# A helical minibinder against an ArsR family regulator

The binder covers a largely helical surface of an ArsR family DNA-binding transcriptional regulator from Virgibacillus. Aromatic and aliphatic side chains run along this surface, interspersed with acidic ones. The binder is a 65-residue chain with two helices.

Target sequence: MFIYLSVDLIKYIIYYVSNGSKVPLEGGDFNITMVSKDIFHALSEPNRRYILEILASQEQLTATDIYDRFNISPPAISQHLKILREANLVRMEKKAQQRIYQLNPDAIIELEEWANHITQLWTQRFDALDKVLEAEMKKNKEGKADQYDEPE

Starting binder: LRRVRRRYRRLRRRFERGVRRGNRALERAHRRGDYLAIFRITMAILADNPAVAIEFTEILELLAQ

The predicted pose of the binder on its target:
Amino acid sequence: MFIYLSVDLIKYIIYYVSNGSKVPLEGGDFNITMVSKDIFHALSEPNRRYILEILASQEQLTATDIYDRFNISPPAISQHLKILREANLVRMEKKAQQRIYQLNPDAIIELEEWANHITQLWTQRFDALDKVLEAEMKKNKEGKADQYDEPE
Amino acid sequence: LRRVRRRYRRLRRRFERGVRRGNRALERAHRRGDYLAIFRITMAILADNPAVAIEFTEILELLAQ
């Protein structure tokens, strides 16, 4: 059950990015929220992650090749493939009467770029907190120096 | 205030070490063209974010007292 994972992860990311930035987030203006939901939904389910793993290790697989790797029904696998395709994580090409699936390497690179953007947002939050801590340390030091004793 | 700053520095160092480690692993995966490794490393980097967010918020709450 990956409802726990996707809900908790999304809630923590949205909450802490919003509050730590001290910038109002209204109406879901951040693409992080929209993209994170789509990506986390697609990746929250272990069968979908396994589909990506086998596609990463083999250039192309037919839908039947993928069905044969699982014990769950072909309609359930087809729904997983639809979710992955809608998130741009896989491509589908129709040749003759077969559906051929490939990992979309561009989407893996885009996911990597999104993770880098998240890291940069955290760096900005840490930098902002550095400034707050420096200001608080200066206030504490200035309070002690009210008598105007300069450095000894 | 010194305890809060010490806790903050530990958190930031933990985060930055994780990012450096992840980036070095990503560089190696890119040289190999190993998209499975790129995917797995990226997911591991993202998976650390909730723990960082919880600790960061606790530090902010301490500063707000």
């Amino acid at each position: 059950m990956f409802i726990y994972l996707s809900v908790d992860l999304i809630k923590y990311i949205i909450y802490y990015v919003s509050n730590g930035s001290k910038v109002p987030l209204e109406g879901g203006d951040f693409n992080i929220t929209m993209v994170s939901k789509d990506i986390f939904h697609a990746l929250s389910e272990p069968n979908r992650r396994y589909i990506l793993e086998i596609l990463a290790s083999q250039e192309q697989l037919t839908a039947t090749d993928i069905y044969d790797r699982f014990n769950i029904s072909p309609p359930a696998i087809s729904q997983h493939l639809k979710i992955l395709r809608e998130a741009n994580l896989v491509r589908m090409e129709k040749k003759a009467q077969q559906r051929i699936y490939q990992l979309n390497p561009d989407a893996i690179i885009e996911l990597e770029e999104w993770a880098n953007h998240i890291t940069q947002l955290w760096t900005q939050r840490f930098d902002a907190l550095d400034k707050v801590l420096e200001a608080e340390m200066k206030k504490n030091k200035e309070g002690k120096a009210d008598q105007y004793d300069e450095p000894e | 205030l010194r305890r809060v700053r010490r806790r903050y520095r530990r958190l930031r160092r933990r985060f930055e070490r994780g990012v450096r480690r992840g980036n070095r692993a990503l560089e190696r995966a890119h040289r190999r063209g190993d998209y499975l490794a790129i995917f797995r490393i990226t997911m591991a980097i993202l998976a650390d974010n909730p723990a960082v967010a919880i600790e960061f918020t606790e530090i902010l709450e301490l500063l707000a007292q």

All structures and effects described here come from computation, and none was measured in an experiment. Each mutant is made from the current lead, initially the starting binder, and compared with it.

## 1. Arg7Ala

Arg7Ala leaves predicted affinity unchanged. Binder position 7, in the first helix, makes no lasting contact with the target as either residue, so removing the long, charged side chain appears to cost the interface nothing.

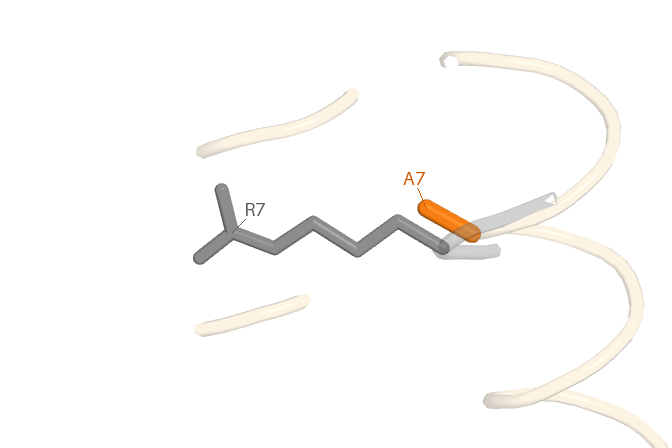
Arg7Ala, with the old side chain in gray and the new in orange; target residues, blue in these close-ups, are too distant to appear here. Dashes in these pictures mark polar contacts in a single prediction; some don't hold up in repeat predictions, and the text doesn't count them.

## 2. Glu27Arg

Glu27Arg is expected to bind about as well as the current lead. The swap reverses a charge in the first helix, but neither side chain engages the target.

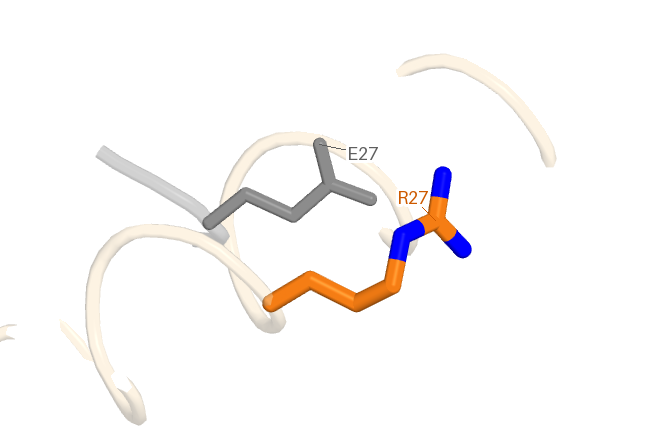
Glu27Arg, with no target residue near enough to draw.

## 3. Arg2Glu

With Arg2Glu, predicted affinity holds steady. This charge reversal lies at the start of the first helix, where neither arginine nor glutamate keeps a partner on the target in this comparison.

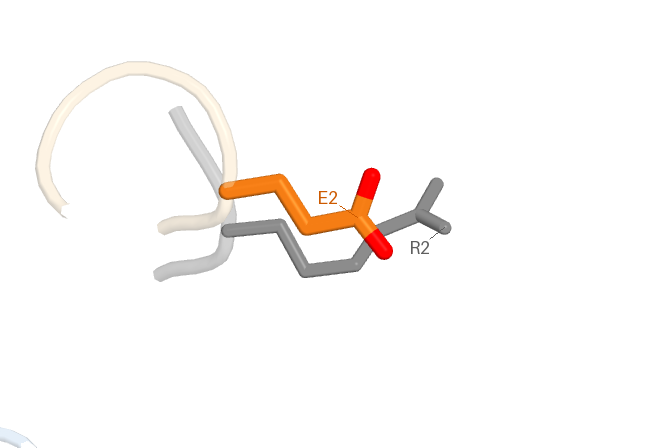
Arg2Glu, with no target residue within drawing range.

## 4. Tyr8Phe+Leu11Ile

Tyr8Phe+Leu11Ile makes no appreciable difference to predicted affinity. In the first helix, binder Tyr8 lies against target Phe126, Leu129, Asp130 and Leu133, and hydrogen-bonds to Asp130 and the Phe126 backbone. Phenylalanine keeps the packing but loses the bonds. Ile11 meets target Phe126 as leucine did, and binder Ile59 gains contact with target Leu129. The hydrogen bonds seem dispensable, although the other changes could mask their loss.

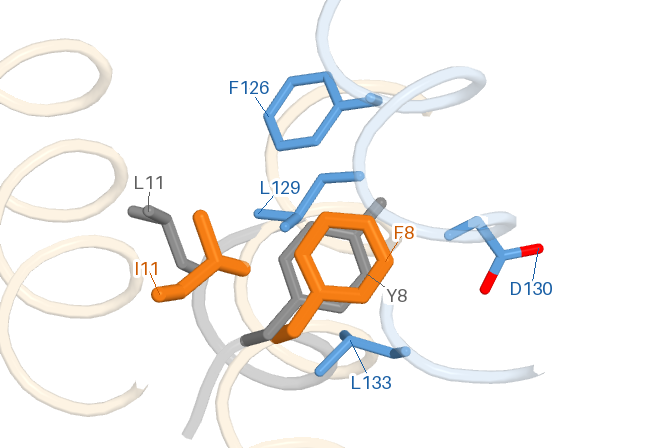
Tyr8Phe+Leu11Ile beside target Phe126, Leu129, Asp130 and Leu133.

## 5. Thr57Asp

Thr57Asp has a neutral effect on predicted affinity. Threonine, in the second helix, only grazes target Tyr16, and aspartate instead grazes target Lys22 without forming a salt bridge. Binder Ala53 picks up target Tyr12, with no evident benefit.

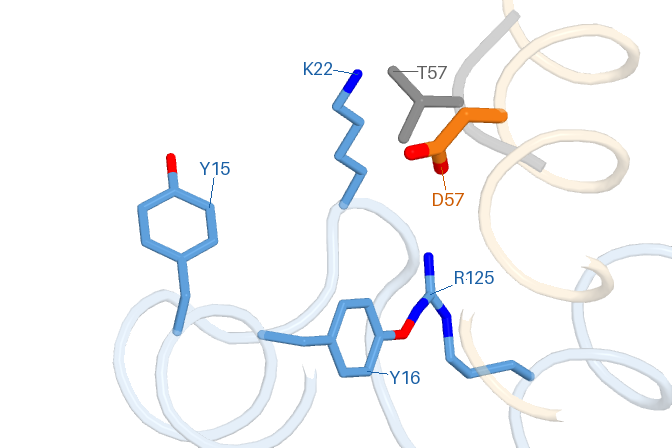
Thr57Asp near target Tyr15, Tyr16, Lys22 and Arg125.

## 6. Val52Trp

Val52Trp is expected to be neither a stronger nor a weaker binder. Valine in the second helix touches target Trp122 and Phe126, whereas the much larger tryptophan meets only Trp122. Binder Leu60 also loses target Leu129. Extra bulk here does not produce a wider contact.

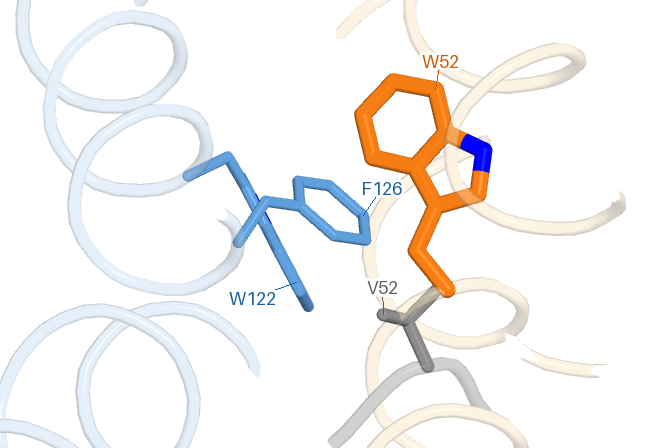
Val52Trp with target Trp122 and Phe126.

## 7. Ala53Gly

Predicted affinity stays level with Ala53Gly. Alanine in the second helix rests on target Tyr16 and Trp122, while glycine merely brushes Trp122. Binder Met43 gains target Leu5. Either the methyl group contributes little or the new contact offsets its removal.

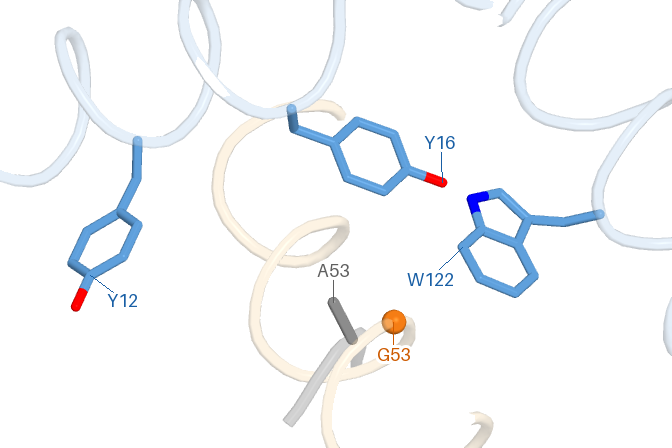
Ala53Gly near target Tyr12, Tyr16 and Trp122.

## 8. Val19Ala

Val19Ala increases predicted affinity and becomes the current lead. Valine in the first helix presses on target Thr119, which alanine scarcely reaches, and binder Val52 loses target Phe126. These losses do not explain the gain. Alanine favors a helix more than the β-branched valine does and may relieve crowding, but both explanations are inferences.

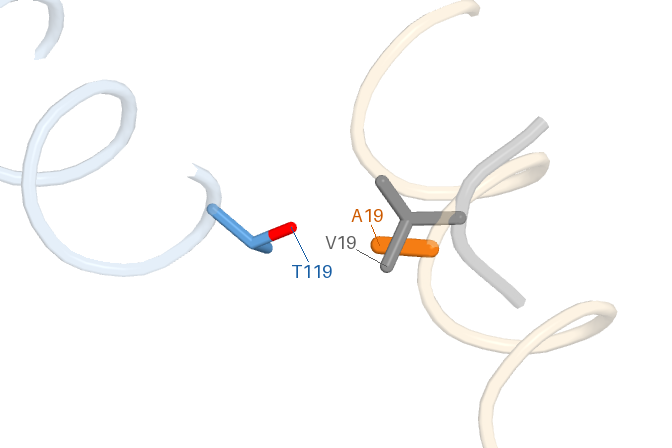
Val19Ala opposite target Thr119.

## 9. Phe15Ser

Phe15Ser is expected to be a weaker binder, so phenylalanine stays. Its ring projects from the first helix across target Thr119, Trp122 and Phe126, and serine retains only Phe126. Binder Arg12 also loses a hydrogen bond to the Phe126 backbone. New contacts from binder Thr42 to target Glu112 and binder Ala53 to target Tyr12 do not compensate. A small polar side chain probably leaves this aromatic patch poorly covered.

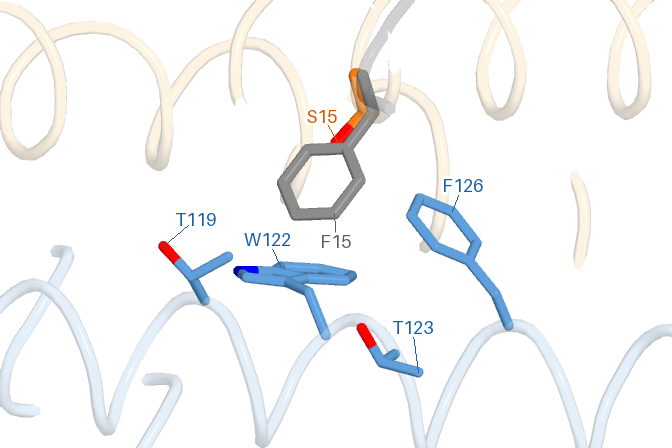
Phe15Ser facing target Thr119, Trp122, Thr123 and Phe126.

## 10. Pro50Ala

With Pro50Ala, predicted affinity increases, and the swap joins Val19Ala in the current lead. Before the swap, this proline in the second helix has no persistent target contact, and alanine only skims target Leu9 and Ile13.

The more telling changes lie nearby. Binder Asn49 gains a hydrogen bond to target Thr119, binder Val52 regains target Phe126, and binder Thr42 meets target Glu112. Proline lacks the backbone NH needed for helical hydrogen bonding, so replacing it may let the helix seat these neighbors better.

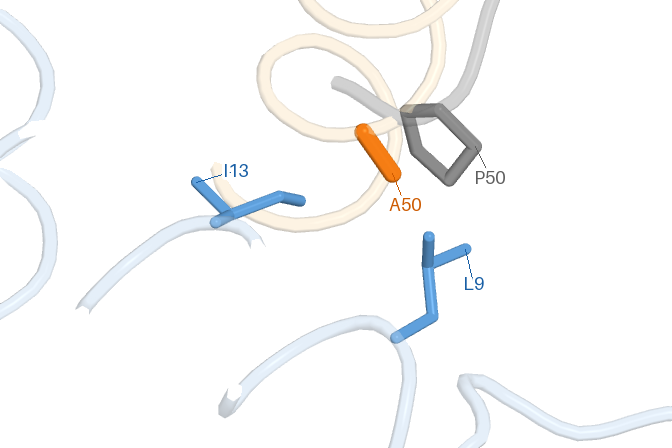
Pro50Ala near target Leu9 and Ile13.

## 11. Ala53Ile

Ala53Ile leaves predicted affinity much as it was. Alanine now touches only target Trp122, and isoleucine extends the contact to target Tyr12, Ile13 and Tyr16. Binder Leu46 also reaches target Leu5. Broader packing toward the target's N-terminal segment does not, in this case, translate into an advantage.

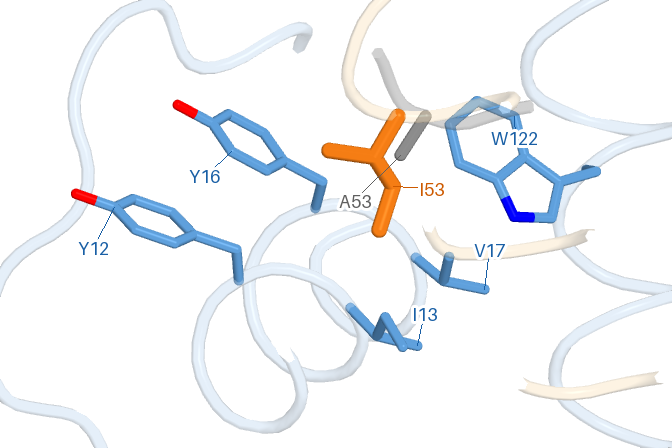
Ala53Ile among target Tyr12, Ile13, Tyr16, Val17 and Trp122.

## 12. Tyr8Ala+Tyr35Phe

Tyr8Ala+Tyr35Phe is expected to be a stronger binder, and both swaps are carried forward. Ala8 gives up the tyrosine's hydrogen bonds and only lightly touches target Phe126, Leu129 and Leu133. In the second helix, Phe35 keeps the tyrosine's contacts with target Pro105 and Ile109 and adds Ile108.

Elsewhere, binder Val4 gains target Leu133, binder Ile59 gains target Leu129, and binder Arg9 forms a salt bridge with target Asp130, while binder Phe15 loses target Phe126. Removing the ring at position 8 may let its neighbors approach, and a ring without a hydroxyl may suit the nonpolar patch at position 35. Neither swap is tested alone, so the gain belongs to the pair.

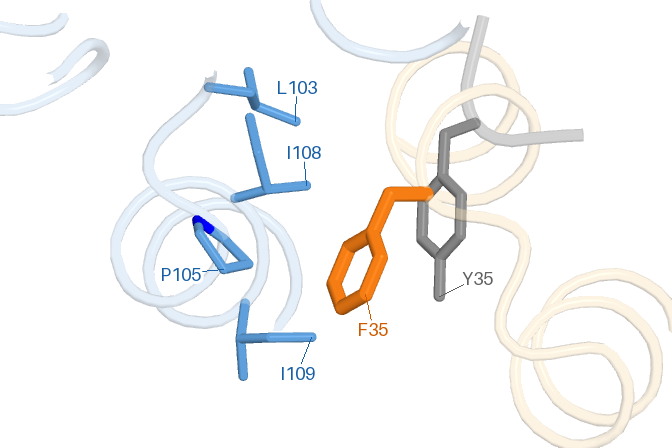
The Tyr35Phe swap beside target Leu103, Pro105, Ile108 and Ile109.

## 13. Leu1Phe

Leu1Phe brings no real change in predicted affinity. At the binder's nonhelical N-terminus, leucine lies on target Glu136 and Met137. Phenylalanine keeps Glu136 and trades Met137 for Asn140, apparently an even exchange at the edge of the interface.

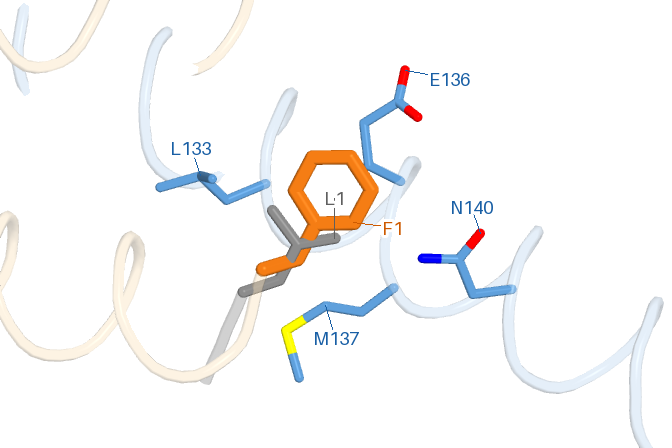
Leu1Phe with target Leu133, Glu136, Met137 and Asn140.

## 14. Asn49Leu

Predicted affinity decreases sharply with Asn49Leu, and the current lead keeps its asparagine. From the second helix, Asn49 sits against target Ile118 and hydrogen-bonds to target Thr119 and Trp122. Leucine is similar in size and touches Ile118 and Trp122, but its side chain cannot form hydrogen bonds.

Distant contacts also disappear: binder Val4 with target Leu133, binder Arg9 with target Asp130, and binder Phe39 with target Leu43. Binder Phe15 gains target Thr123 and Phe126, which is not enough. The amide probably satisfies polar groups within an otherwise greasy surface and helps fix the binder's position.

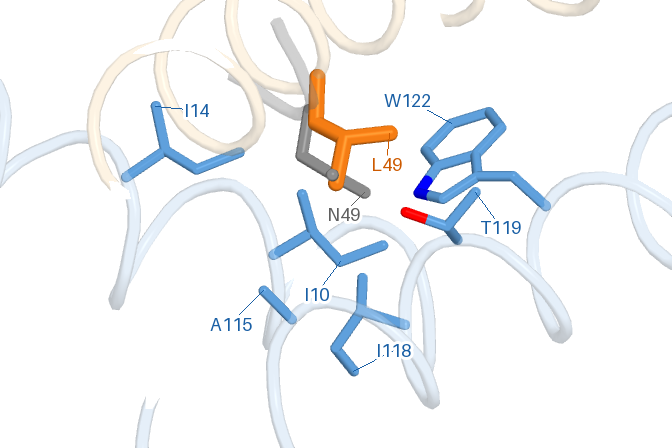
Asn49Leu among target Ile10, Ile14, Ala115, Ile118, Thr119 and Trp122.

## 15. His30Lys

His30Lys is expected to match the current lead. Histidine, late in the first helix, contacts target Glu112 and hydrogen-bonds to it. Lysine keeps the contact through a salt bridge, and binder Phe39 gains target Arg49. Either side chain seems an adequate partner for the carboxylate.

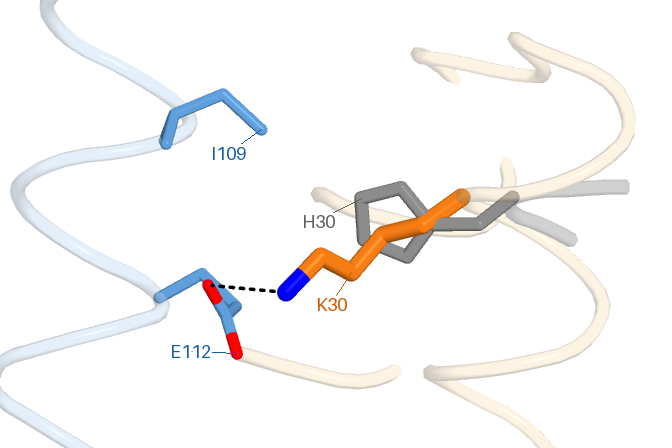
His30Lys next to target Ile109 and Glu112.

## 16. Ile59Thr

Ile59Thr scarcely shifts predicted affinity. Isoleucine, late in the second helix, leans on target Leu129, which the smaller, more polar threonine hardly reaches. This hydrophobic contact appears to be a minor one.

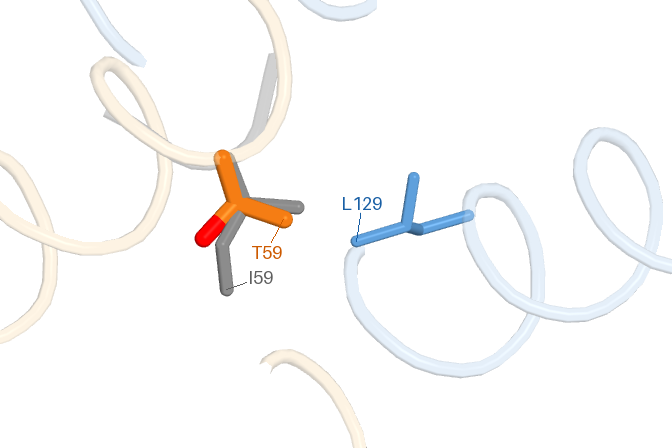
Ile59Thr beside target Leu129.

## 17. Leu60Glu

For Leu60Glu, predicted affinity is essentially the same. Leucine near the end of the second helix touches target Tyr4, while glutamate finds no regular partner. The salt bridge from binder Arg9 to target Asp130 also lapses, suggesting that neither contact is essential.

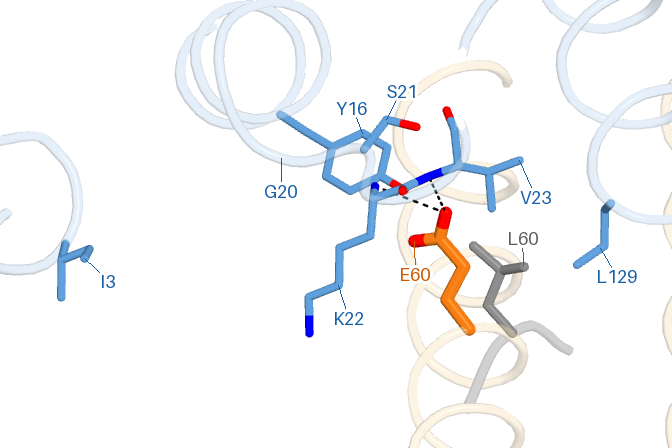
Leu60Glu near target Ile3, Tyr16, Lys22, Val23 and Leu129.

## 18. Ala53Phe

Ala53Phe is expected to bind much like the current lead. Despite its ring, phenylalanine packs only against target Trp122, just as alanine does. Together with the glycine and isoleucine mutants, this suggests that binder position 53 is insensitive to side-chain size.

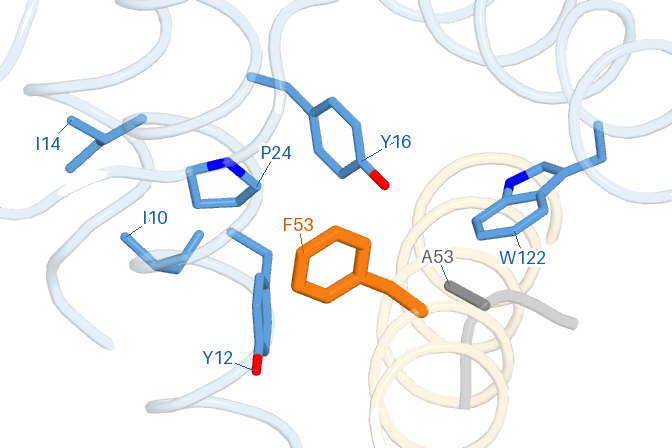
Ala53Phe with target Ile10, Tyr12, Ile14, Tyr16, Pro24 and Trp122.

## 19. Phe15Met

Phe15Met preserves predicted affinity. Phenylalanine here covers target Thr119 and Trp122, whereas methionine covers Trp122 and Phe126, and binder Arg9 loses its salt bridge to target Asp130. Methionine keeps the Trp122 contact that serine lost in an earlier lead, so the position probably needs nonpolar bulk but not necessarily a ring.

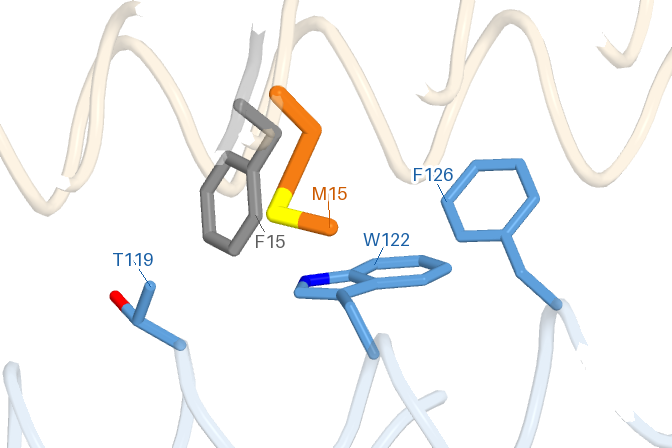
Phe15Met against target Thr119, Trp122 and Phe126.

## The final design

The best design overall carries Tyr8Ala+Val19Ala+Tyr35Phe+Pro50Ala. It is expected to be a much stronger binder than the starting sequence, and its interface is modelled with confidence.

Final binder: LRRVRRRARRLRRRFERGARRGNRALERAHRRGDFLAIFRITMAILADNAAVAIEFTEILELLAQ

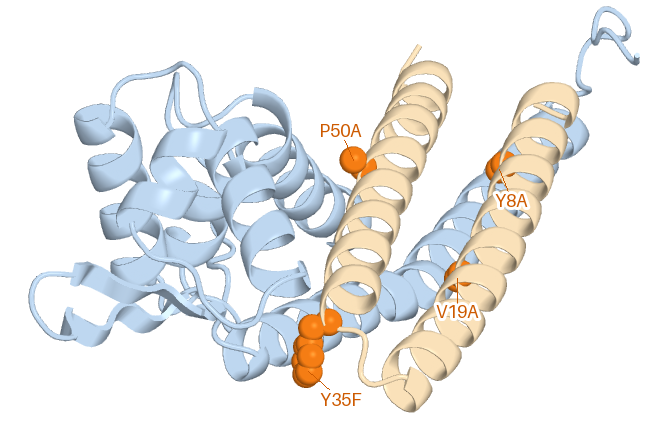
The final complex, with the target in pale blue, the binder in pale orange and the side chains that differ from the start as orange spheres.

## What this target wants from a binder

The predictions favor nonpolar cover around target Trp122 and Phe126, with a polar anchor beside it. Binder position 15 does best with a large hydrophobic side chain, either phenylalanine or methionine. Position 49 favors asparagine, which hydrogen-bonds to target Thr119 and Trp122. Binder Leu11, Val52 and Phe56 complete the modelled packing on this patch.

Farther along, binder Phe35, Ile38, Phe39 and Thr42 cover a hydrophobic area that includes target Pro105, Ile108, Ile109 and Leu111. Target Glu112 accepts histidine or lysine at binder position 30, and target Glu53 and Asp127 pair with binder Arg40 and Arg12. Many of these modelled contacts are never tested by a swap.

The predictions also favor alanine at binder positions 19 and 50, and alanine at 8 together with phenylalanine at 35. They argue against a small polar residue at 15 and, most strongly, against replacing the amide at 49 with a hydrocarbon side chain. Added bulk at positions 1, 52 and 53, and charge changes away from the interface, bring no predicted gain.